# Designing a minibinder for a Bacteroidota membrane-binding protein

The target is a membrane-binding protein from Bacteroidota, possibly a single domain of it.

Target sequence: MTKIVLVIFSFLFIYQLSYSQIVAPVTLPDGWHKVQIQPGVYYDGEILEGRIEGKGIMIWADSSSYSGKWKTNMRHGKGTMKWKNGNTYMGKFKNDEMTKGTYLFANGDKYFGKYEDDKFHGKGKIFKKDGSVEVGVWEHGKKIE

Starting binder sequence: MSKVDQAIKVIEEYLEELKDDPDSEDLKAAAEEQLEILKSGNAKYLIKQLFANAPNPKKGIIAFLKSMARRKRQEEYGDEYPKQ

Predicted starting complex, target first:
């Protein structure tokens, strides 16, 4: 009984200390943390030298979310972004910019291809929810071929 | 000057730099949203994040605003796709 009680209290103290560190995020040691960035914005993932770095999930106040890799507080590498409107992007980011991957529209259609300035660019494919496939070339988000 | 007041000043100066830029509406909106949070006193975690992540606080704050605007632009572009 005494040993079990001591273990439980030790666990509660460790939990309380970890929770305290979440409330003051910019001084956290390197590693995996749960932190509140601002009201309604939460990050669960790796922090390196006070920065969002490595793998992690961010949930924003509007319930949009990103799960994937980060570099210097920016989405970078492979990840999945979900917006409040039901749209989803799965693919590569470079410094918060979409570069190549699948944009799933809320209506069920998908674009697969490259992006420039966060718009469809170059060769790509639209997969319609009815099963048809539209192949084309985009420039500044408009199909030109 | 407090870190909150410094961030407010940076953002207000940035808004002034953008006032005549017709292509900066999403940046202006992001900046105004963050000013509201900062002025409301709900800025504790944001300010520590902004100063911790940039050797130049101004550069870090502007990068944060640009990231906010970009995330919203990425959503808005998806809304322009014709509904089927």
């Amino acid at each position: 009984m005494t040993k079990i009680v001591l273990v439980i209290f030790s666990f509660l103290f460790i939990y309380q200390l970890s929770y305290s560190q979440i409330v003051a995020p910019v001084t956290l040691p390197d590693g995996w943390h749960k932190v509140q960035i601002q009201p309604g914005v939460y990050y669960d993932g790796e922090i390196l030298e006070g920065r969002i770095e490595g793998k992690g999930i961010m949930i924003w106040a509007d319930s949009s979310s990103y799960s994937g890799k980060w570099k210097t507080n920016m989405r970078h590498g492979k990840g999945t972004m979900k917006w409040k409107n039901g749209n989803t992007y799965m693919g590569k980011f470079k410094n918060d910019e979409m570069t190549k991957g699948t944009y799933l529209f809320a209506n069920g259609d998908k674009y697969f291809g490259k992006y420039e300035d966060d718009k469809f660019h170059g060769k790509g494919k639209i997969f319609k929810k009815d099963g048809s496939v539209e192949v084309g070339v985009w420039e500044h988000g408009k199909k030109i071929e | 000057m407090s870190k909150v007041d410094q961030a407010i000043k940076v953002i207000e100066e940035y808004l002034e730099e953008l006032k005549d830029d017709p292509d900066s509406e999403d940046l202006k909106a992001a900046a105004e949203e963050q000013l509201e949070i900062l002025k409301s006193g709900n800025a504790k975690y944001l300010i520590k994040q902004l100063f911790a992540n940039a050797p130049n606080p101004k550069k870090g704050i502007i990068a944060f605003l640009k990231s906010m605007a970009r995330r919203k632009r990425q959503e808005e572009y998806g809304d322009e796709y014709p509904k089927q």

Every structure and outcome here comes from computer prediction, and none has been measured.

## Helices 3 and 4

Does L46M give a binder at least as good as the working design, for now the starting sequence? Yes, it is predicted to match it. Leu46, in binder helix 3, makes a backbone-to-backbone hydrogen bond with the target's Ile37, whereas methionine only grazes that residue. The bond seems dispensable when the side chain stays hydrophobic. The working design keeps leucine.

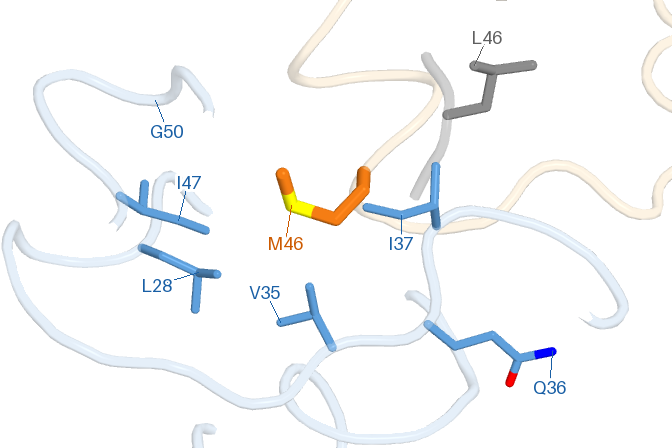
L46M near target Val35, Gln36 and Ile37, with the old binder laid onto the new pose, the old side chain gray, the new one orange and target residues blue. Only one of the repeated predictions is pictured each time, with dashes for its possible hydrogen bonds; the description keeps to bonds found in a majority of the models.

Are N53Y and Q74L together harmful or helpful? Very harmful, according to the prediction, and both are dropped. Asn53 in helix 3 hydrogen-bonds to the target's Asn73. Gln74 in helix 4 lies against target Trp83 and Met98 while bonding to Arg75, Asp118 and the backbone of Asp96. The edited binder cannot be placed with confidence, so its contacts are unknown. Leucine cannot supply glutamine's side-chain hydrogen bonds, which makes Q74L a plausible cause, but the bulky tyrosine may also contribute.

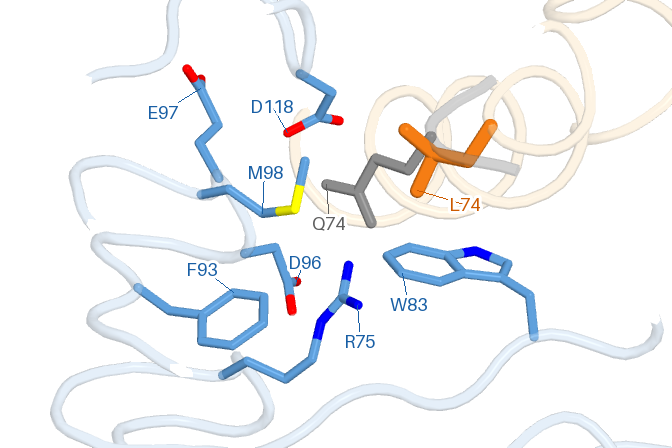
Q74L among target Arg75, Trp83, Asp96, Met98 and Asp118.

Where does K48Q belong: stronger binder, weaker binder or no change? It is a predicted stronger binder and becomes the working design. Lys48 in helix 3 rests on the target's Val26. Glutamine instead settles against target Leu28 and Gly50 and hydrogen-bonds to their backbones. A neutral amide can both donate and accept hydrogen bonds, which may suit these loops. The binder's Gln49 also gains contact with target Ile37, while its Asn42 leaves target Pro39.

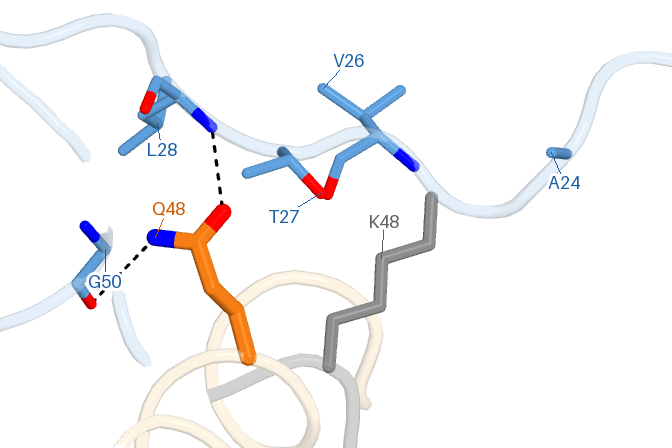
K48Q beside target Val26, Leu28 and Gly50.

Would S24K, Q49M and P82Y strengthen the binder's grip? Yes, the predicted grip is stronger, and all three are carried forward. Loop position 24 has no lasting target contact before or after. In helix 3, Met49 keeps glutamine's contacts with target Ile37 and Ile52 and its backbone bond to Asn73, and now packs against Asn73 too. In the tail, Pro82 only brushes target Asn107, whereas tyrosine lies on Phe105 and hydrogen-bonds to Asp109.

The binder's Tyr81 also gains a bond to target Trp138. A hydrophobic chain beside isoleucines and a ring beside phenylalanine both make chemical sense, but this round cannot divide the credit.

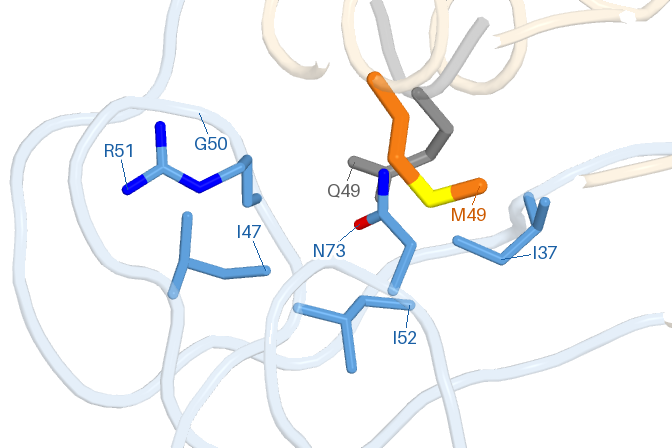
Q49M beside target Ile37, Ile52 and Asn73.

## Helix 4 and the loops facing it

Do E75K and D79Q keep the binder at least level with the working design? Yes, they are predicted to match it, and are not adopted. In helix 4, Glu75 touches target Trp83 and Asn85 and bonds to the backbone of Lys84 and Asn85, but sits near the like-charged Asp62. Lysine keeps only the Trp83 contact. Gln79 preserves aspartate's hydrogen bond to target Asn85. Relief from repulsion may offset the lost bonds, or neither may matter much.

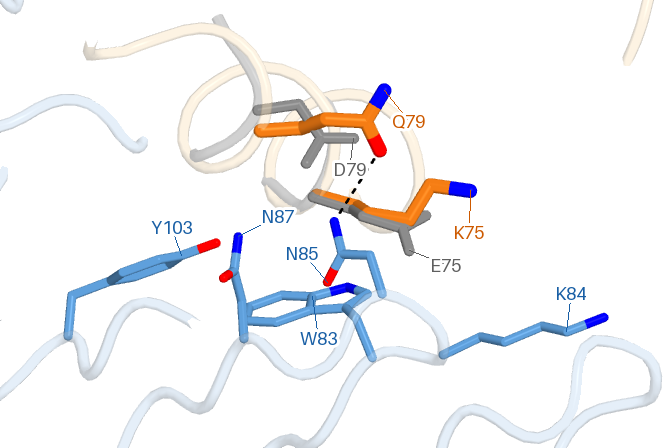
E75K and D79Q near target Trp83, Lys84 and Asn85.

Do Q34M and Y77M help or harm? They harm predicted binding and are discarded. In helix 2, Met34 gives up glutamine's hydrogen bond to target Gln38. In helix 4, Tyr77 lies along target Lys119, Phe120 and Gly141, bonding to the backbone of the latter two. Methionine loses those bonds and reaches toward target Met98, Tyr103 and Tyr115.

The binder's Tyr81 also loses target Phe120 and Trp138. New salt bridges from binder Arg73 and Glu80 apparently fail to compensate, though either edit could be responsible for the decline.

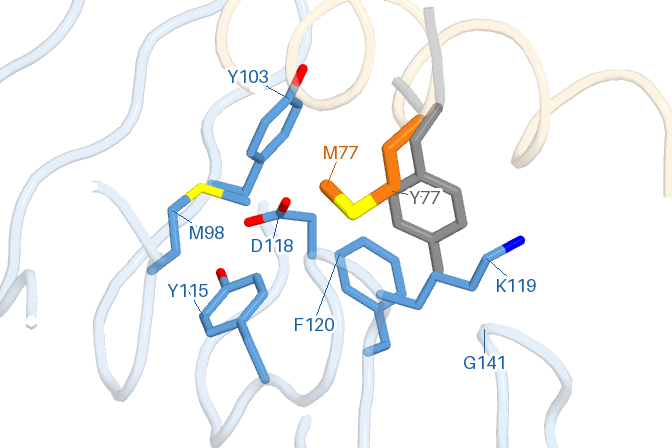
Y77M among target Met98, Tyr103, Tyr115, Phe120 and Gly141.

Is the Y77L variant stronger, weaker or unchanged? It is essentially unchanged in predicted binding, so tyrosine stays. Leucine also forfeits the bonds to the target backbone, but packs against target Tyr103, Tyr115, Lys119 and Phe120. Binder Tyr81 again loses its bond to target Trp138. Those bonds are therefore not essential in the model, and leucine's fit among aromatic rings may make up for them.

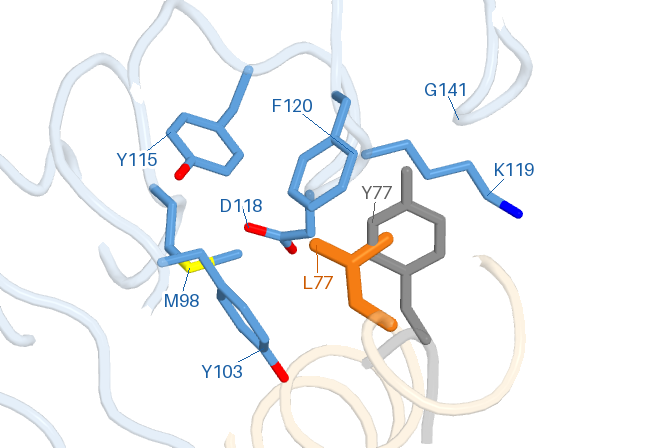
Y77L beside target Tyr103, Tyr115, Lys119 and Phe120.

## Helix 3 beside the target's Ile37 strand

Would K44P and L46D tighten the binder's hold? No, they are predicted to weaken it, and neither is kept. Lys44 scarcely reaches target Pro25, while proline contacts the stretch from Gln36 to Pro39. Asp46 loses leucine's packing and backbone bond with target Ile37, and the binder's Met49 loses target Ile52 and Asn73.

Since L46M sheds the same backbone bond without penalty, that loss alone is an unlikely explanation. A charge beside a hydrophobic patch, or a proline disturbing the helix, could be the cause.

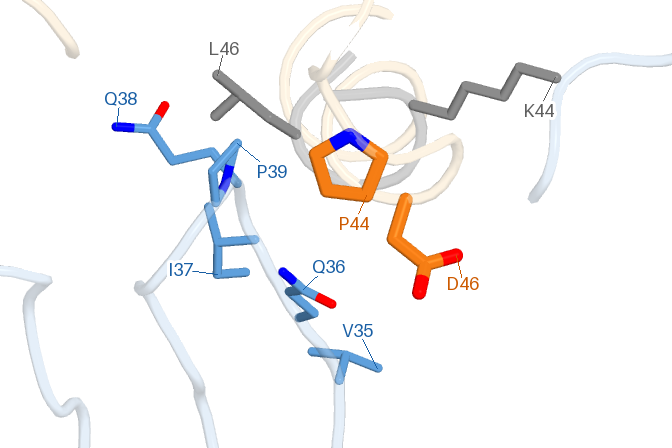
K44P and L46D along target Val35 to Pro39, with the old binder laid onto the new pose.

## Helix 4 beside the target's Asn85

Does E75S hold its own against the working design? Yes, the prediction puts them level, and glutamate stays. Serine removes the negative charge near target Asp62, still touches Trp83 and hydrogen-bonds to Asn85, with its backbone bonding to Asn85 and Asn87. Together with the lysine variant, this suggests that position 75 needs no particular charge.

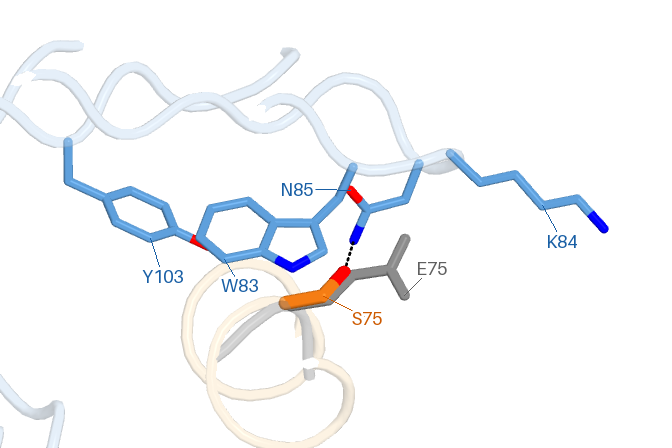
E75S beside target Trp83, Lys84 and Asn85.

Is D79A harmful or helpful? Apparently neither, going by the prediction, so it is not adopted. Asp79 rests against target Asn85 and hydrogen-bonds to it, while alanine barely reaches Asn85 or Asn87. The bond seems to add little, perhaps because water can satisfy these polar groups equally well.

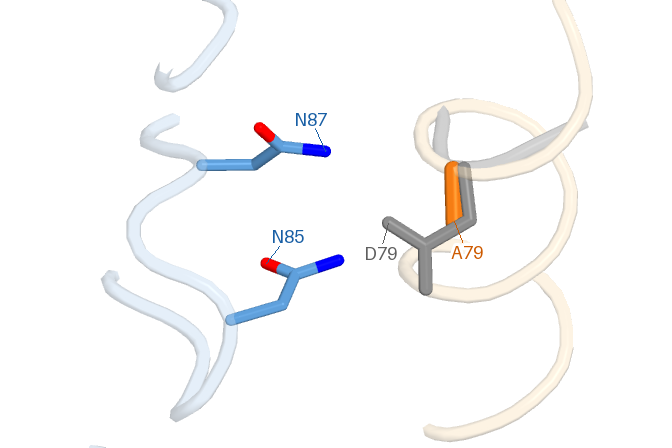
D79A near target Asn85 and Asn87.

## Along helix 3 and its neighbors

Do Y45V and N53S make a stronger binder, a weaker one or no difference? They make a stronger one in the model, and both enter the working design. Tyr45 spreads across target Leu28, Val35 and Ile37, whereas valine touches only Ile37. At position 53, asparagine by now only skims target Arg51, Thr72 and Asn73, as does serine. The contacts do not explain the gain. Smaller side chains might let helix 3 sit more comfortably, but neither edit is tested alone.

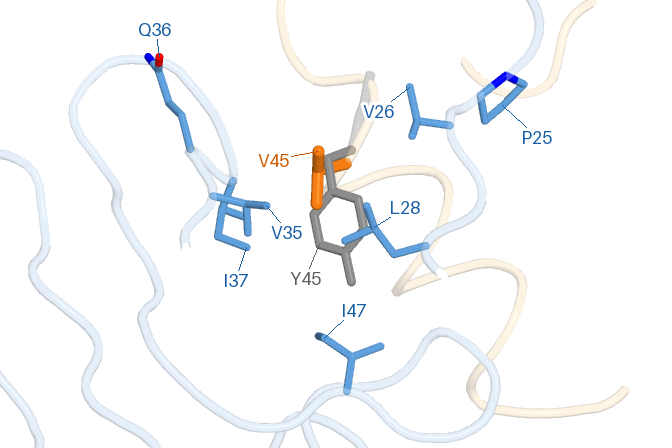
Y45V near target Leu28, Val35 and Ile37.

Would A52S and M68E improve the grip? No, predicted binding stays roughly where it was, and both are set aside. Ser52 lies against target Gly50 just as alanine does. In helix 4, Met68 has no stable target contact, while glutamate hydrogen-bonds to target Trp60. Binder Arg71 also gains a salt bridge to target Asp62 and a bond to Ser64. These additions may only repay the cost of shedding water.

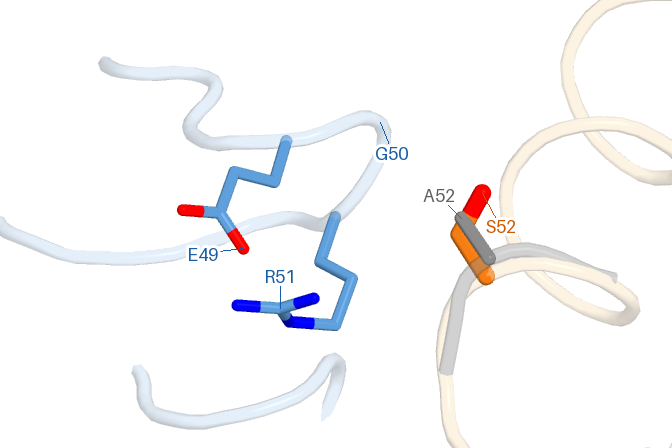
A52S beside target Glu49, Gly50 and Arg51.

Is a binder with A52S and P55K at least as good as the working design? Yes, it is a predicted match, which leaves the working design unchanged. Ser52 again keeps the contact with target Gly50, and loop position 55 makes no lasting contact as proline or lysine. Both rounds with Ser52 suggest that either small side chain fits there.

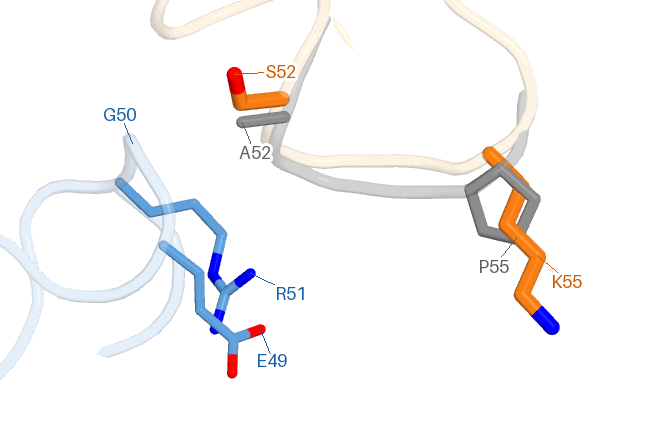
A52S and P55K, with target Glu49, Gly50 and Arg51 drawn.

## Contacts across both helices and the tail

Are Q34M, S53A and Y82K helpful or harmful? Neither, by the prediction, and none is kept. Met34 again loses the bond to target Gln38, and Ala53 touches the target as lightly as serine. Lys82 stays against target Phe105 and replaces tyrosine's hydrogen bond to Asp109 with a salt bridge. Its long chain and charged tip plausibly fill both roles. The tolerance of Q34M here points toward Y77M in the earlier decline, without proving it.

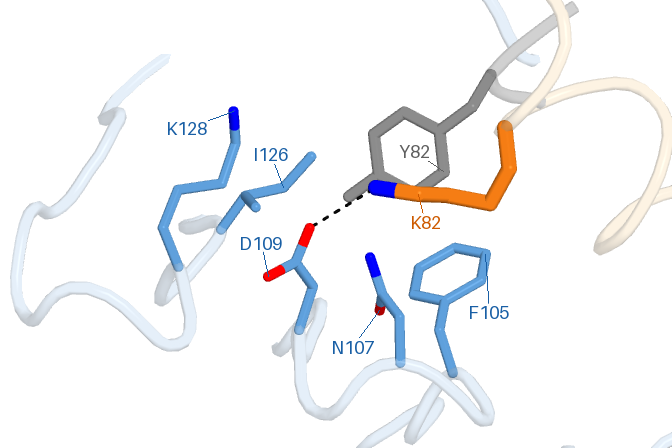
Y82K beside target Phe105 and Asp109.

How do K44I, E75L and G78M sort: stronger, weaker or unchanged? The variant is predicted to bind more weakly and is discarded. Ile44 adds contact with target Pro25, where lysine has no steady partner. Leu75 packs on target Trp83 and Lys84 but loses glutamate's hydrogen bonds and its salt bridge to Lys84. Gly78 in helix 4 hardly touches the target, whereas methionine reaches among target Tyr103, Phe105, Tyr115 and Phe120.

Meanwhile binder Gln74 and Tyr77 lose bonds to target Tyr103 and Phe120, respectively. Because position 75 tolerates other changes, crowding by Met78 is a reasonable but unproven explanation.

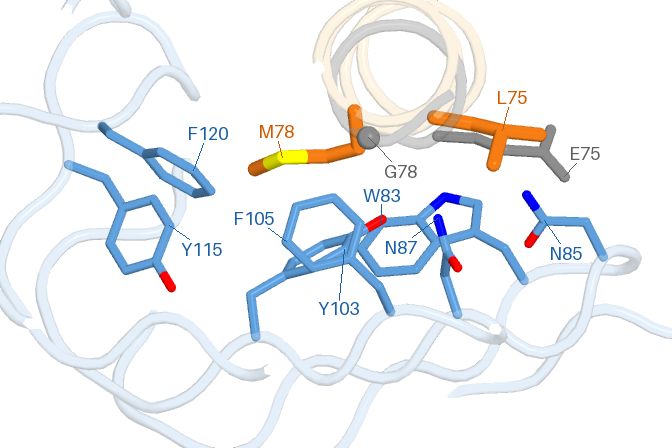
E75L and G78M near target Trp83, Asn85, Tyr103, Phe105, Tyr115 and Phe120.

Would K44M, M49D and R70S strengthen the grip? No, they greatly weaken the predicted grip, and all are dropped. Met44 finds a new contact with target Gln38, but Asp49 abandons methionine's packing on Ile37 and Ile52. In helix 4, Ser70 hydrogen-bonds to target Asp118 and the Asp96 backbone but cannot replace arginine's salt bridges to Glu97 and Asp118.

The whole binder shifts, and its residues 46, 48 and 52 lose contacts. Putting a charge on a hydrophobic patch and removing one from an acidic patch could each be costly, and their effects cannot be separated here.

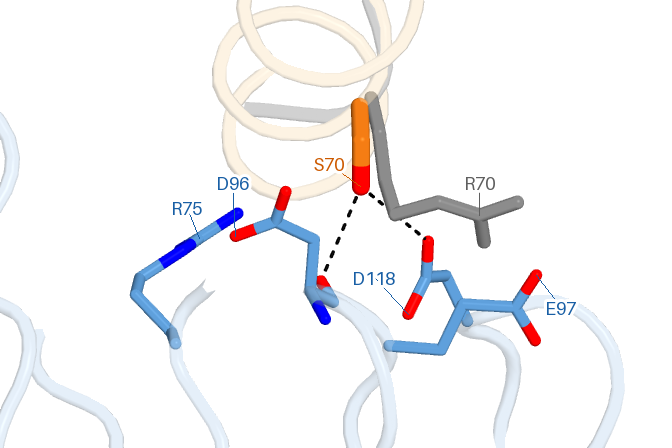
R70S near target Arg75, Asp96, Glu97 and Asp118.

## What this target wants from a binder

The best design carries S24K, Y45V, K48Q, Q49M, N53S and P82Y. Its modelled interface is confident, and it is predicted to bind far better than the start.

Final binder sequence: MSKVDQAIKVIEEYLEELKDDPDKEDLKAAAEEQLEILKSGNAKVLIQMLFASAPNPKKGIIAFLKSMARRKRQEEYGDEYYKQ

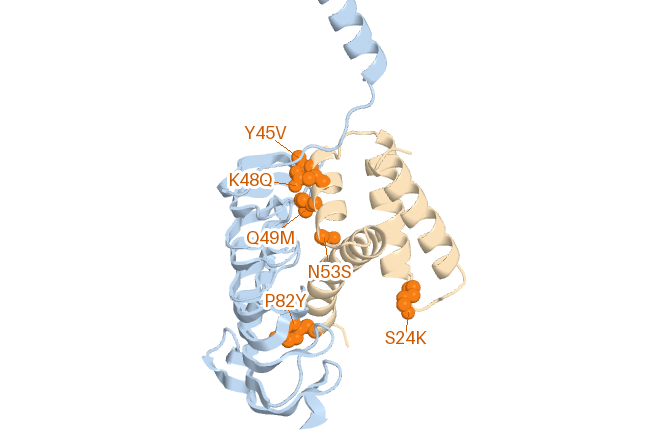
The final complex, with the target pale blue, the binder pale orange and side chains that differ from the start as orange spheres.

On helix 3, the predictions favor hydrophobic side chains at binder positions 45, 46 and 49 against target Ile37, with Met49 also reaching Ile52. Small residues suit positions 52 and 53. Glutamine at 48 is the only gain traced to a single edit, although in the final model it rests on target Val26 rather than making its earlier hydrogen bonds.

On helix 4, they favor retaining Arg70 against target Glu97 and Asp118, and Gln74 in its polar network. Binder Arg71, on target Trp60 and Met81, and Tyr81, on target Phe105, Phe120 and Ile126, also carry the modelled interface but are never edited. Position 77 accepts tyrosine or leucine, and position 82 accepts tyrosine or lysine, each able to touch target Phe105 and pair with Asp109. Positions 75 and 79 appear permissive.

The predictions argue against aspartate at 46 or 49, proline at 44, tyrosine at 53, methionine at 77 or 78, and loss of Arg70 or Gln74, though each warning rests on combined edits. Extra contacts alone do not reliably improve predicted binding to this target.